The target is a BspC domain-containing protein from Chitinolyticbacter, and the sequence used may be a single domain of it. Its binding site centres on a helix, the loop leading into it and a neighbouring helical stretch. The binder is an antibody Fv, with residues numbered sequentially along each chain shown.

Target sequence: MNRLLLPLLLAAPLLASAAEAPQAVSADVIRCYERLLERVPKRTPYSSILASESQLAAGQVERQRSAFSSRISQPVDARVIIRGTGWRERTEVPLWLKCGLNNGQIVTWEVEKRVSQNPS

Starting design: VH: QVQLQESGPGLVAPSQSLSITCTVSGFSLKFTLMNWVRQPPGKGLEWLGMILGDGIAFYNSALKSRLSISKDNSKSQVFLKMNSLHTDDTARYYCARALDGSLSYWGQGTTLTVSS VL: DIVLTQSPASLSASVGETVTITCRASGNIGSYLAWYQQKQGKSPQLLVYSVSTLADGVPSRFSGSGSGTQYSLKINSLQPEDFGSYYCQHSYYAPLTFGGGTKLEIK

The two are predicted to dock like this:
Amino acid sequence: MNRLLLPLLLAAPLLASAAEAPQAVSADVIRCYERLLERVPKRTPYSSILASESQLAAGQVERQRSAFSSRISQPVDARVIIRGTGWRERTEVPLWLKCGLNNGQIVTWEVEKRVSQNPS
Amino acid sequence: QVQLQESGPGLVAPSQSLSITCTVSGFSLKFTLMNWVRQPPGKGLEWLGMILGDGIAFYNSALKSRLSISKDNSKSQVFLKMNSLHTDDTARYYCARALDGSLSYWGQGTTLTVSS
Amino acid sequence: DIVLTQSPASLSASVGETVTITCRASGNIGSYLAWYQQKQGKSPQLLVYSVSTLADGVPSRFSGSGSGTQYSLKINSLQPEDFGSYYCQHSYYAPLTFGGGTKLEIK
Repeated sequence: MNRLLLPLLLAAPLLASAAEAPQAVSADVIRCYERLLERVPKRTPYSSILASESQLAAGQVERQRSAFSSRISQPVDARVIIRGTGWRERTEVPLWLKCGLNNGQIVTWEVEKRVSQNPS
Repeated sequence: QVQLQESGPGLVAPSQSLSITCTVSGFSLKFTLMNWVRQPPGKGLEWLGMILGDGIAFYNSALKSRLSISKDNSKSQVFLKMNSLHTDDTARYYCARALDGSLSYWGQGTTLTVSS
Repeated sequence: DIVLTQSPASLSASVGETVTITCRASGNIGSYLAWYQQKQGKSPQLLVYSVSTLADGVPSRFSGSGSGTQYSLKINSLQPEDFGSYYCQHSYYAPLTFGGGTKLEIK
């Protein structure tokens, strides 16, 4: 959840008991997020995106050859999926932040409103 | 023209704090992964940490409790701060720009000596 | 953290020889390995990325290879400007780490 950092910044001591804030974060997740920080405001109605350190650490890299998404048929050999939020018209919207990779390089990306437990 | 230049205090006493500034030009710091790397005299390279476009930072596991990386996009500056200095922190400190996951551009480095 | 073990730690060779430097990762890092060259008194420079892709301006006598946990940098027909130190680095996840380095000296 993108808003977990805000409650965690209030130093809620029992939030620190959620010892799932791992040290290791996939470089593909980091690169995807960095790409989307630039691209999303330029290409979508969202003025910015946000993911917490723990959301980045929980980011998924699905290493399987497939079409990128239901809307983008670009073939990819890996898909990066990050839970985050975006800002649109003063509203924070839950988003799937997604990048498609071929040979470790981002070849496509998408943000998708989170309305289910899994991205399309 | 991409340029990176580190500047720091040169000599610091043990137990004090370090602050090194990396000043960049020729690219937007807002959309760039920046890294810090150090090299003790006669020894190898040690990755210290990185900072993302929005300011999220990741750190070397052994040094995390003493490190802080921050930046000011409007000044094109990245900052490395390290507390509780030891003589073992004597090294040349580099900032580097990541491109496609690799450290493609390096500053000249600045030497820090930690000595009484 | 992933530990990168380079071998040899130092190597003496003559101009014209072919040398190979190895880098072993403590876990699978796939294609996320780079090599850096550092000449005495200079900053490191990117030599190879994504295992086998040469950075701009790097001569074709350099080549990288490997997969999984085993990687190599090969230098064919050594030139005087090739002497210095070489480091591998993974970028599979943060924290990033470097190998311990290999010092290549003239025999």

All structures and binding changes here are computed predictions, with nothing measured in the lab.

At the start, heavy L33, M50, L52 and F58 gather around target I30. The backbones of heavy T32 and G53 hydrogen-bond to target E34, and heavy D54 bonds to target Y33. Light Y32 bonds to target D28, while light Y92 and A94 pair backbone to backbone with target A27 and V25. Each round mutates the working design, meaning the best one so far.

True or false: heavy F58L with light Y32E weakens predicted binding? True, and by a wide margin. Heavy F58 lies against target V25, I30 and E53, and light Y32 hydrogen-bonds to target D28, but the variant cannot be placed reliably on the target. Leucine offers less surface than the ring, and glutamate would put a negative charge beside an aspartate. Either could be responsible, and neither is kept.

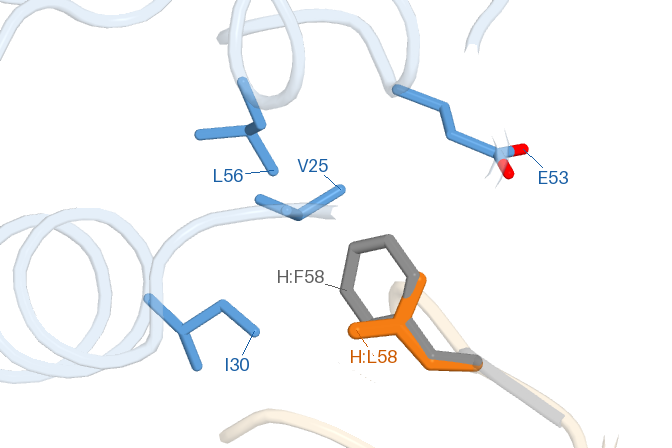
Heavy F58L overlaid on the earlier pose, with the old side chain gray, the new one orange and target V25, I30, E53 and L56 blue. The close-ups each come from a single predicted structure, whose polar contacts are dashed; the text follows the consensus of the predictions, so the two can differ.

Gain, loss or no change from heavy G53L with light S50Y? A large predicted loss. Beforehand, the heavy G53 backbone bonds to target E34 and light S50 has no stable contact; afterwards, no dependable binding mode emerges. Leucine may crowd the backbone's approach to the glutamate, though the bulky tyrosine could also be at fault.

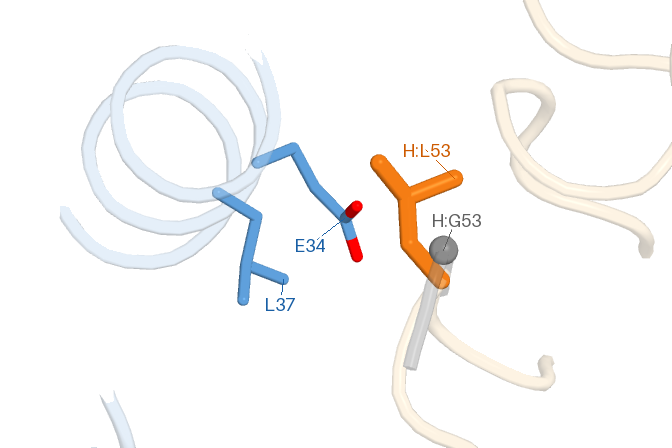
Heavy G53L beside target E34 and L37.

Is the light S31D variant an improvement over the working design? No, it is predicted to be a long step backward. This CDR-L1 serine has no lasting contact with the target, yet with aspartate the placement of the antibody becomes uncertain. The contacts do not explain this, although extra negative charge in the loop facing target D28 is a possible cause.

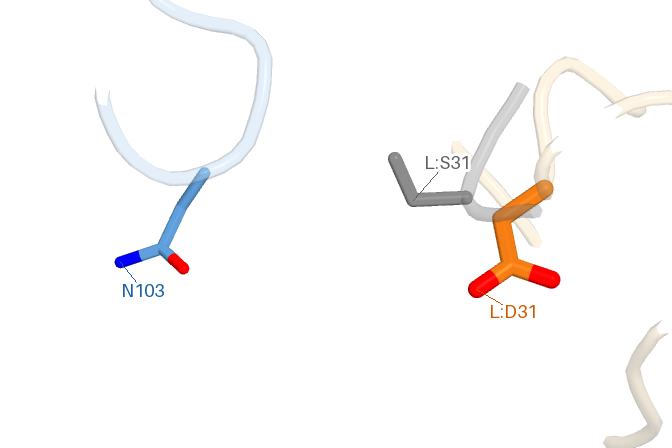
Light S31D with target N103.

True or false: light Y93R lowers modelled affinity? True, it falls. The tyrosine rests on target A24 and S26 in the loop before the helix, whereas arginine keeps only the contact with A24. Reduced packing or a poorly suited positive charge may account for the drop. The starting sequence remains the working design.

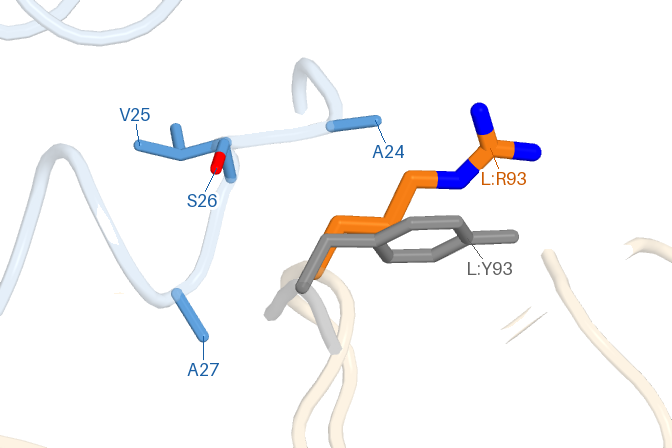
Light Y93R alongside target A24, V25, S26 and A27.

Do heavy D100E and G101L bring a gain, a loss or no change? A predicted gain. The original CDR-H3 residues only graze target R31, with the aspartate also brushing target Q105. Now heavy E100 packs against target R31 and forms salt bridges with R31 and R35, while heavy L101 settles on target A27 and R31. Glutamate's longer reach and leucine's nonpolar surface both plausibly suit this face of the helix, but their effects cannot be separated here.

Elsewhere, heavy L52 picks up target E34 and heavy S61 meets target P22, while heavy T32 loses its backbone bond to target E34. Both mutations enter the working design.

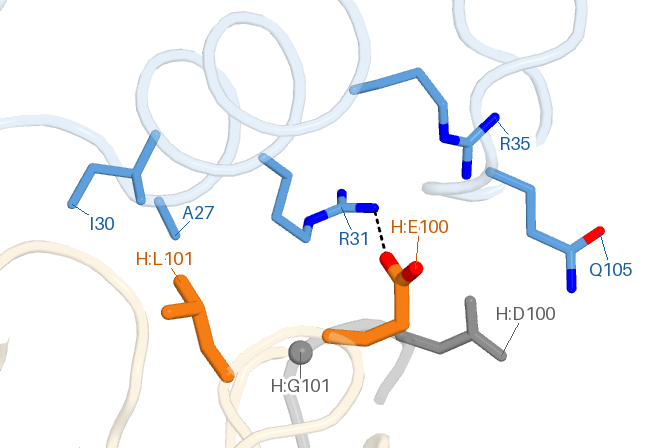
Heavy D100E and G101L with target A27, I30, R31, R35 and Q105.

Does a variant carrying heavy F58L, E100Q and L101R plus light Y92W improve on the working design? No, its computed binding is far worse, and it has no trustworthy pose. Glutamine removes the charge that pairs with target R31 and R35, and arginine brings a like charge to where leucine touches target R31. The heavy F58 ring also disappears from target V25 and E53, and tryptophan might disturb the light Y92 backbone bond to target A27. Any of these could contribute.

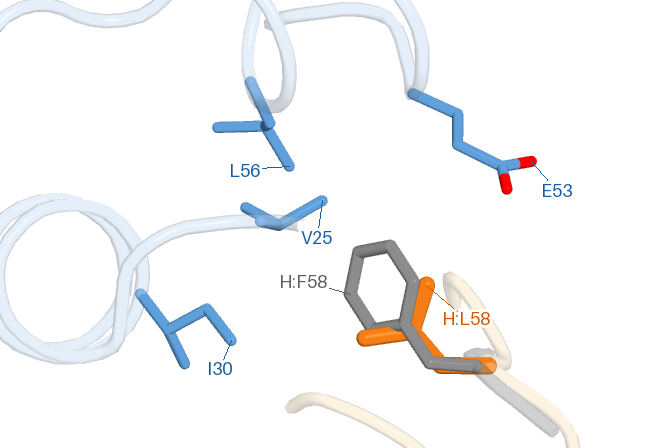
Heavy F58L superimposed on the earlier pose, near target V25, I30, E53 and L56.

True or false: heavy L52N with light P95I is expected to make a weaker binder? True, much weaker. Heavy L52 covers target I30, Y33 and E34, while light P95 only skims target A24. The variant finds no convincing fit. Polar asparagine probably suits that largely nonpolar patch poorly, and replacing proline may reshape CDR-L3, but neither mutation is tested alone.

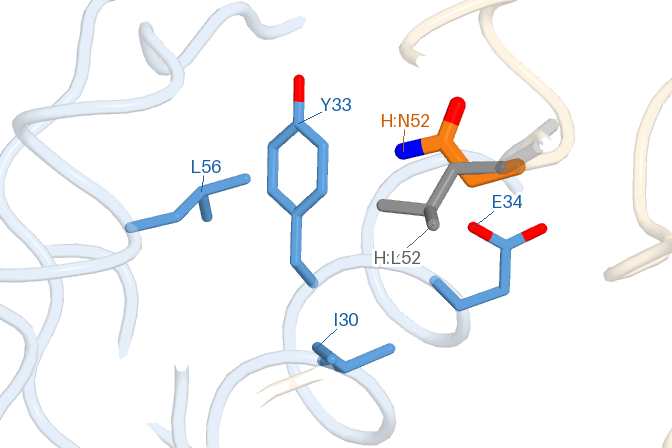
Heavy L52N placed on the earlier pose, among target I30, Y33, E34 and L56.

Gain, loss or no change from heavy G53S? A gain in modelled binding. Serine keeps the backbone hydrogen bond to target E34 and adds one through its hydroxyl, while light Y32 gains a bond to target R31. A small polar side chain seems to fit beside the glutamate, offering a bond that the leucine tried earlier cannot. The serine is carried forward.

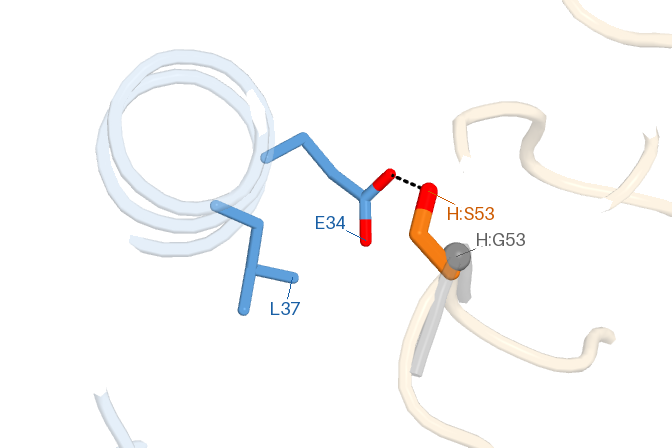
Heavy G53S next to target E34 and L37.

Is light G30R an improvement over the working design? No, the prediction is a major setback. Glycine has no regular partner on the target, whereas arginine packs against target E34 and forms a salt bridge with it, but in a different binding pose. Since the heavy chain holds that glutamate in the working design, the new bridge probably comes at the cost of a better overall arrangement.

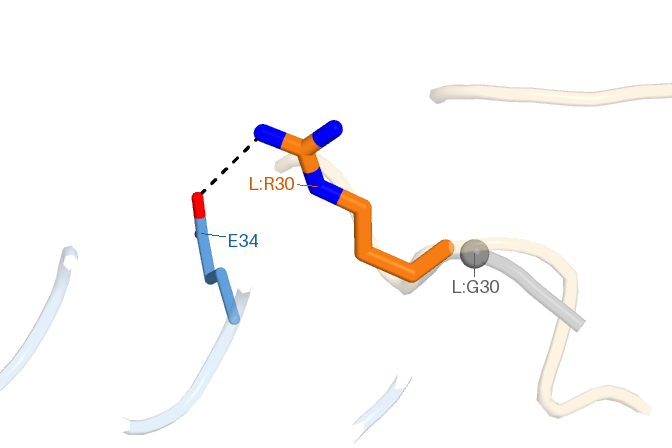
Light G30R and target E34, with the earlier binder overlaid on the variant's pose.

True or false: combining heavy E100D with light G30R, Y93E and A94L weakens predicted binding? False, it strengthens it. Light L94 keeps the backbone pairing with target V25 and adds packing against it. Light E93 touches target A24, as the tyrosine does just before it. Heavy D100 retains the salt bridge to target R31 but gives up R35. Light R30, replacing a glycine without steady contacts, now lies against target R63 despite their like charges.

Heavy F58 also gains target I30 and L56, while light Y32 leaves target A27 and trades its bond to target R31 for packing. Better nonpolar contact may outweigh the less favorable charges, but no single mutation can take the credit. All four join the working design, including an arginine that is very harmful alone.

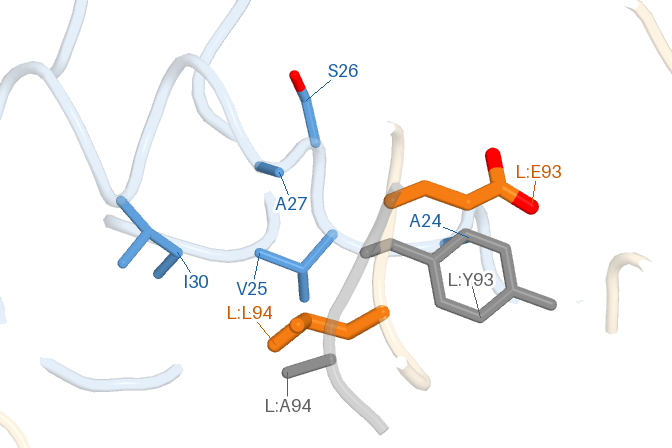
Light Y93E and A94L with target A24, V25, S26, A27 and I30.

Gain, loss or no change from heavy A57L with light Y32K, S91L and L94Y? A steep computed loss, leaving the antibody without a credible placement. In the working design, light Y32 bonds to target D28 and packs against D28, R31 and G104, while light S91 bonds to target R31 through backbone and side chain. The mutations remove that ring and both hydroxyls. Tyrosine may also be too large where light L94 meets target V25, whereas heavy A57 scarcely reaches target E53. The cause cannot be narrowed to one mutation.

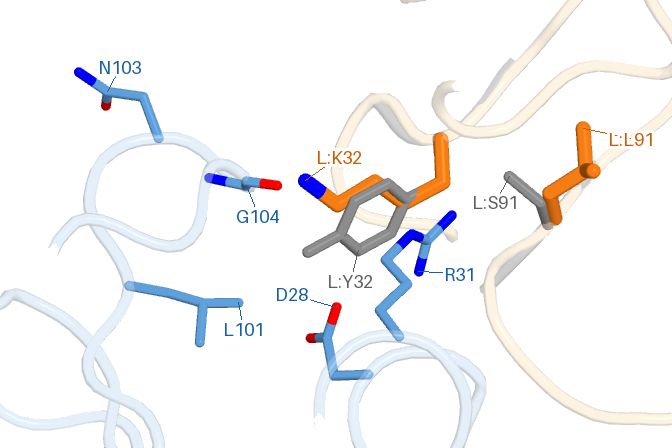
Light Y32K and S91L set on the earlier pose, with target D28, R31, L101, N103 and G104.

Is the variant with light S50T and E93W an improvement? No, it is expected to bind far less well. Light S50 has a faint contact with target Q105, and threonine has no consistent partner. Light E93 sits on target A24, but tryptophan lands on target I30, E53 and L56 in an altered pose. The large ring may be competing for the patch that heavy F58 otherwise occupies, though its effect is not isolated.

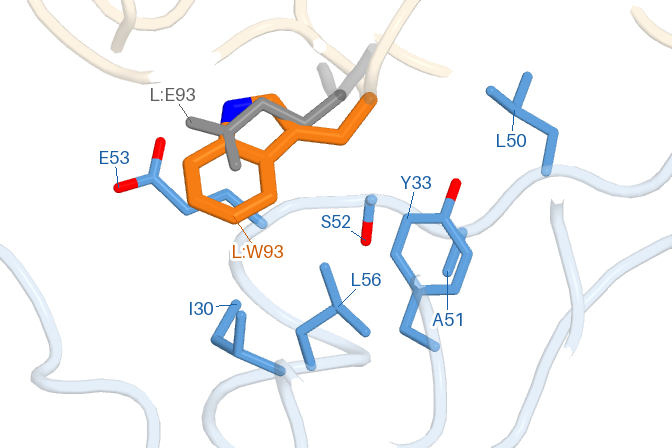
Light E93W near target I30, Y33, E53 and L56, with the earlier binder overlaid on the variant's pose.

True or false: heavy F31T makes a weaker binder? False; predicted binding hardly moves. Although heavy F31 touches target E38 in the starting design, it has no persistent contact by this round, and neither does threonine. The ring appears dispensable, but with no gain the working design keeps it.

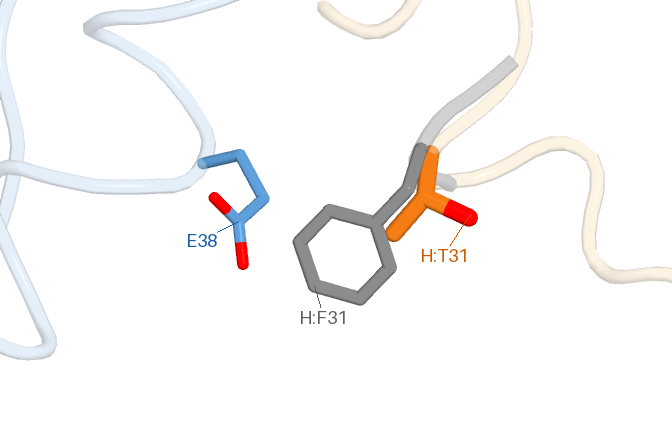
Heavy F31T with target E38.

Gain, loss or no change from heavy L33F? A large loss in expected affinity. Leucine rests against target E34, and phenylalanine touches both target I30 and E34, but heavy L52 loses its contact with E34. The ring may crowd a closely fitted part of the interface, so its added contact does not amount to a better fit.

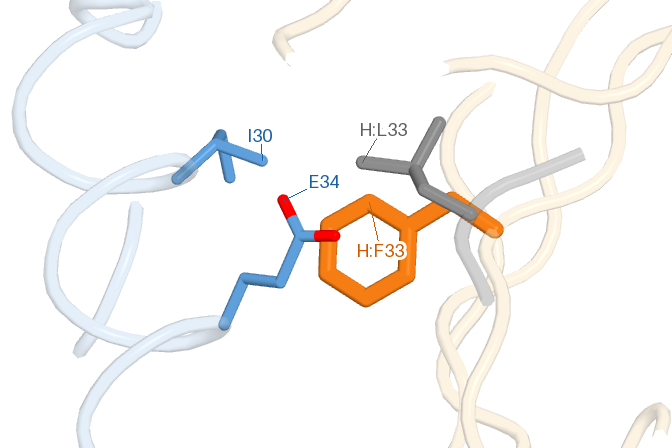
Heavy L33F beside target I30 and E34.

The best design overall comes from the tenth round and is predicted to bind far better than the start. It carries heavy G53S and G101L with light G30R, Y93E and A94L, while heavy position 100 is back to aspartate.

Final design: VH: QVQLQESGPGLVAPSQSLSITCTVSGFSLKFTLMNWVRQPPGKGLEWLGMILSDGIAFYNSALKSRLSISKDNSKSQVFLKMNSLHTDDTARYYCARALDLSLSYWGQGTTLTVSS VL: DIVLTQSPASLSASVGETVTITCRASGNIRSYLAWYQQKQGKSPQLLVYSVSTLADGVPSRFSGSGSGTQYSLKINSLQPEDFGSYYCQHSYELPLTFGGGTKLEIK

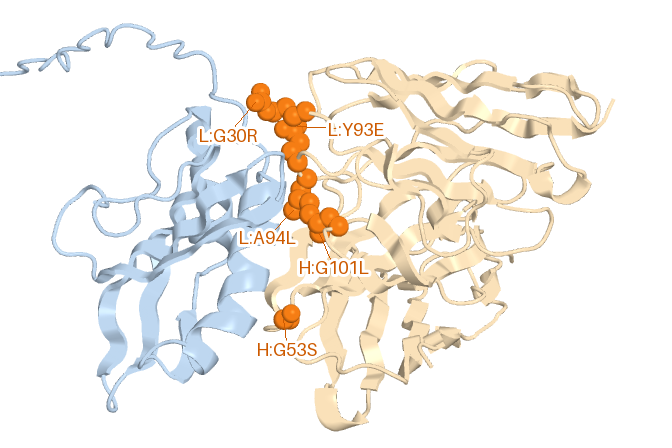
The whole final complex, with the target pale blue, the binder pale orange and side chains that differ from the start as orange spheres.

The predictions favor a binder that covers target V25, A27, I30, Y33 and L56 with well-fitted nonpolar side chains: leucines at heavy 52, heavy 101 and light 94, isoleucine at heavy 56 and an aromatic ring at heavy 58. Around that patch they favor matched polar partners. A small hydroxyl at heavy 53 serves target E34, heavy D54 serves target Y33, an acid at heavy 100 and serine at light 91 hold target R31, and light Y32 bonds to target D28. Framework residue heavy K64 pairs with target E53, and the backbone of light 92 and 94 anchors target A27 and V25.

The predictions argue directly against phenylalanine at heavy 33, aspartate at light 31, arginine at light 93 and light G30R on its own. With less certainty, because the mutations come in groups, they disfavor bulk at heavy 53 or light 91, a polar residue at heavy 52, loss of the ring at heavy 58 or light 32, and positive charge facing target R31. They also disfavor new contacts that come with a shift of the whole pose, and reward additions that preserve the existing fit.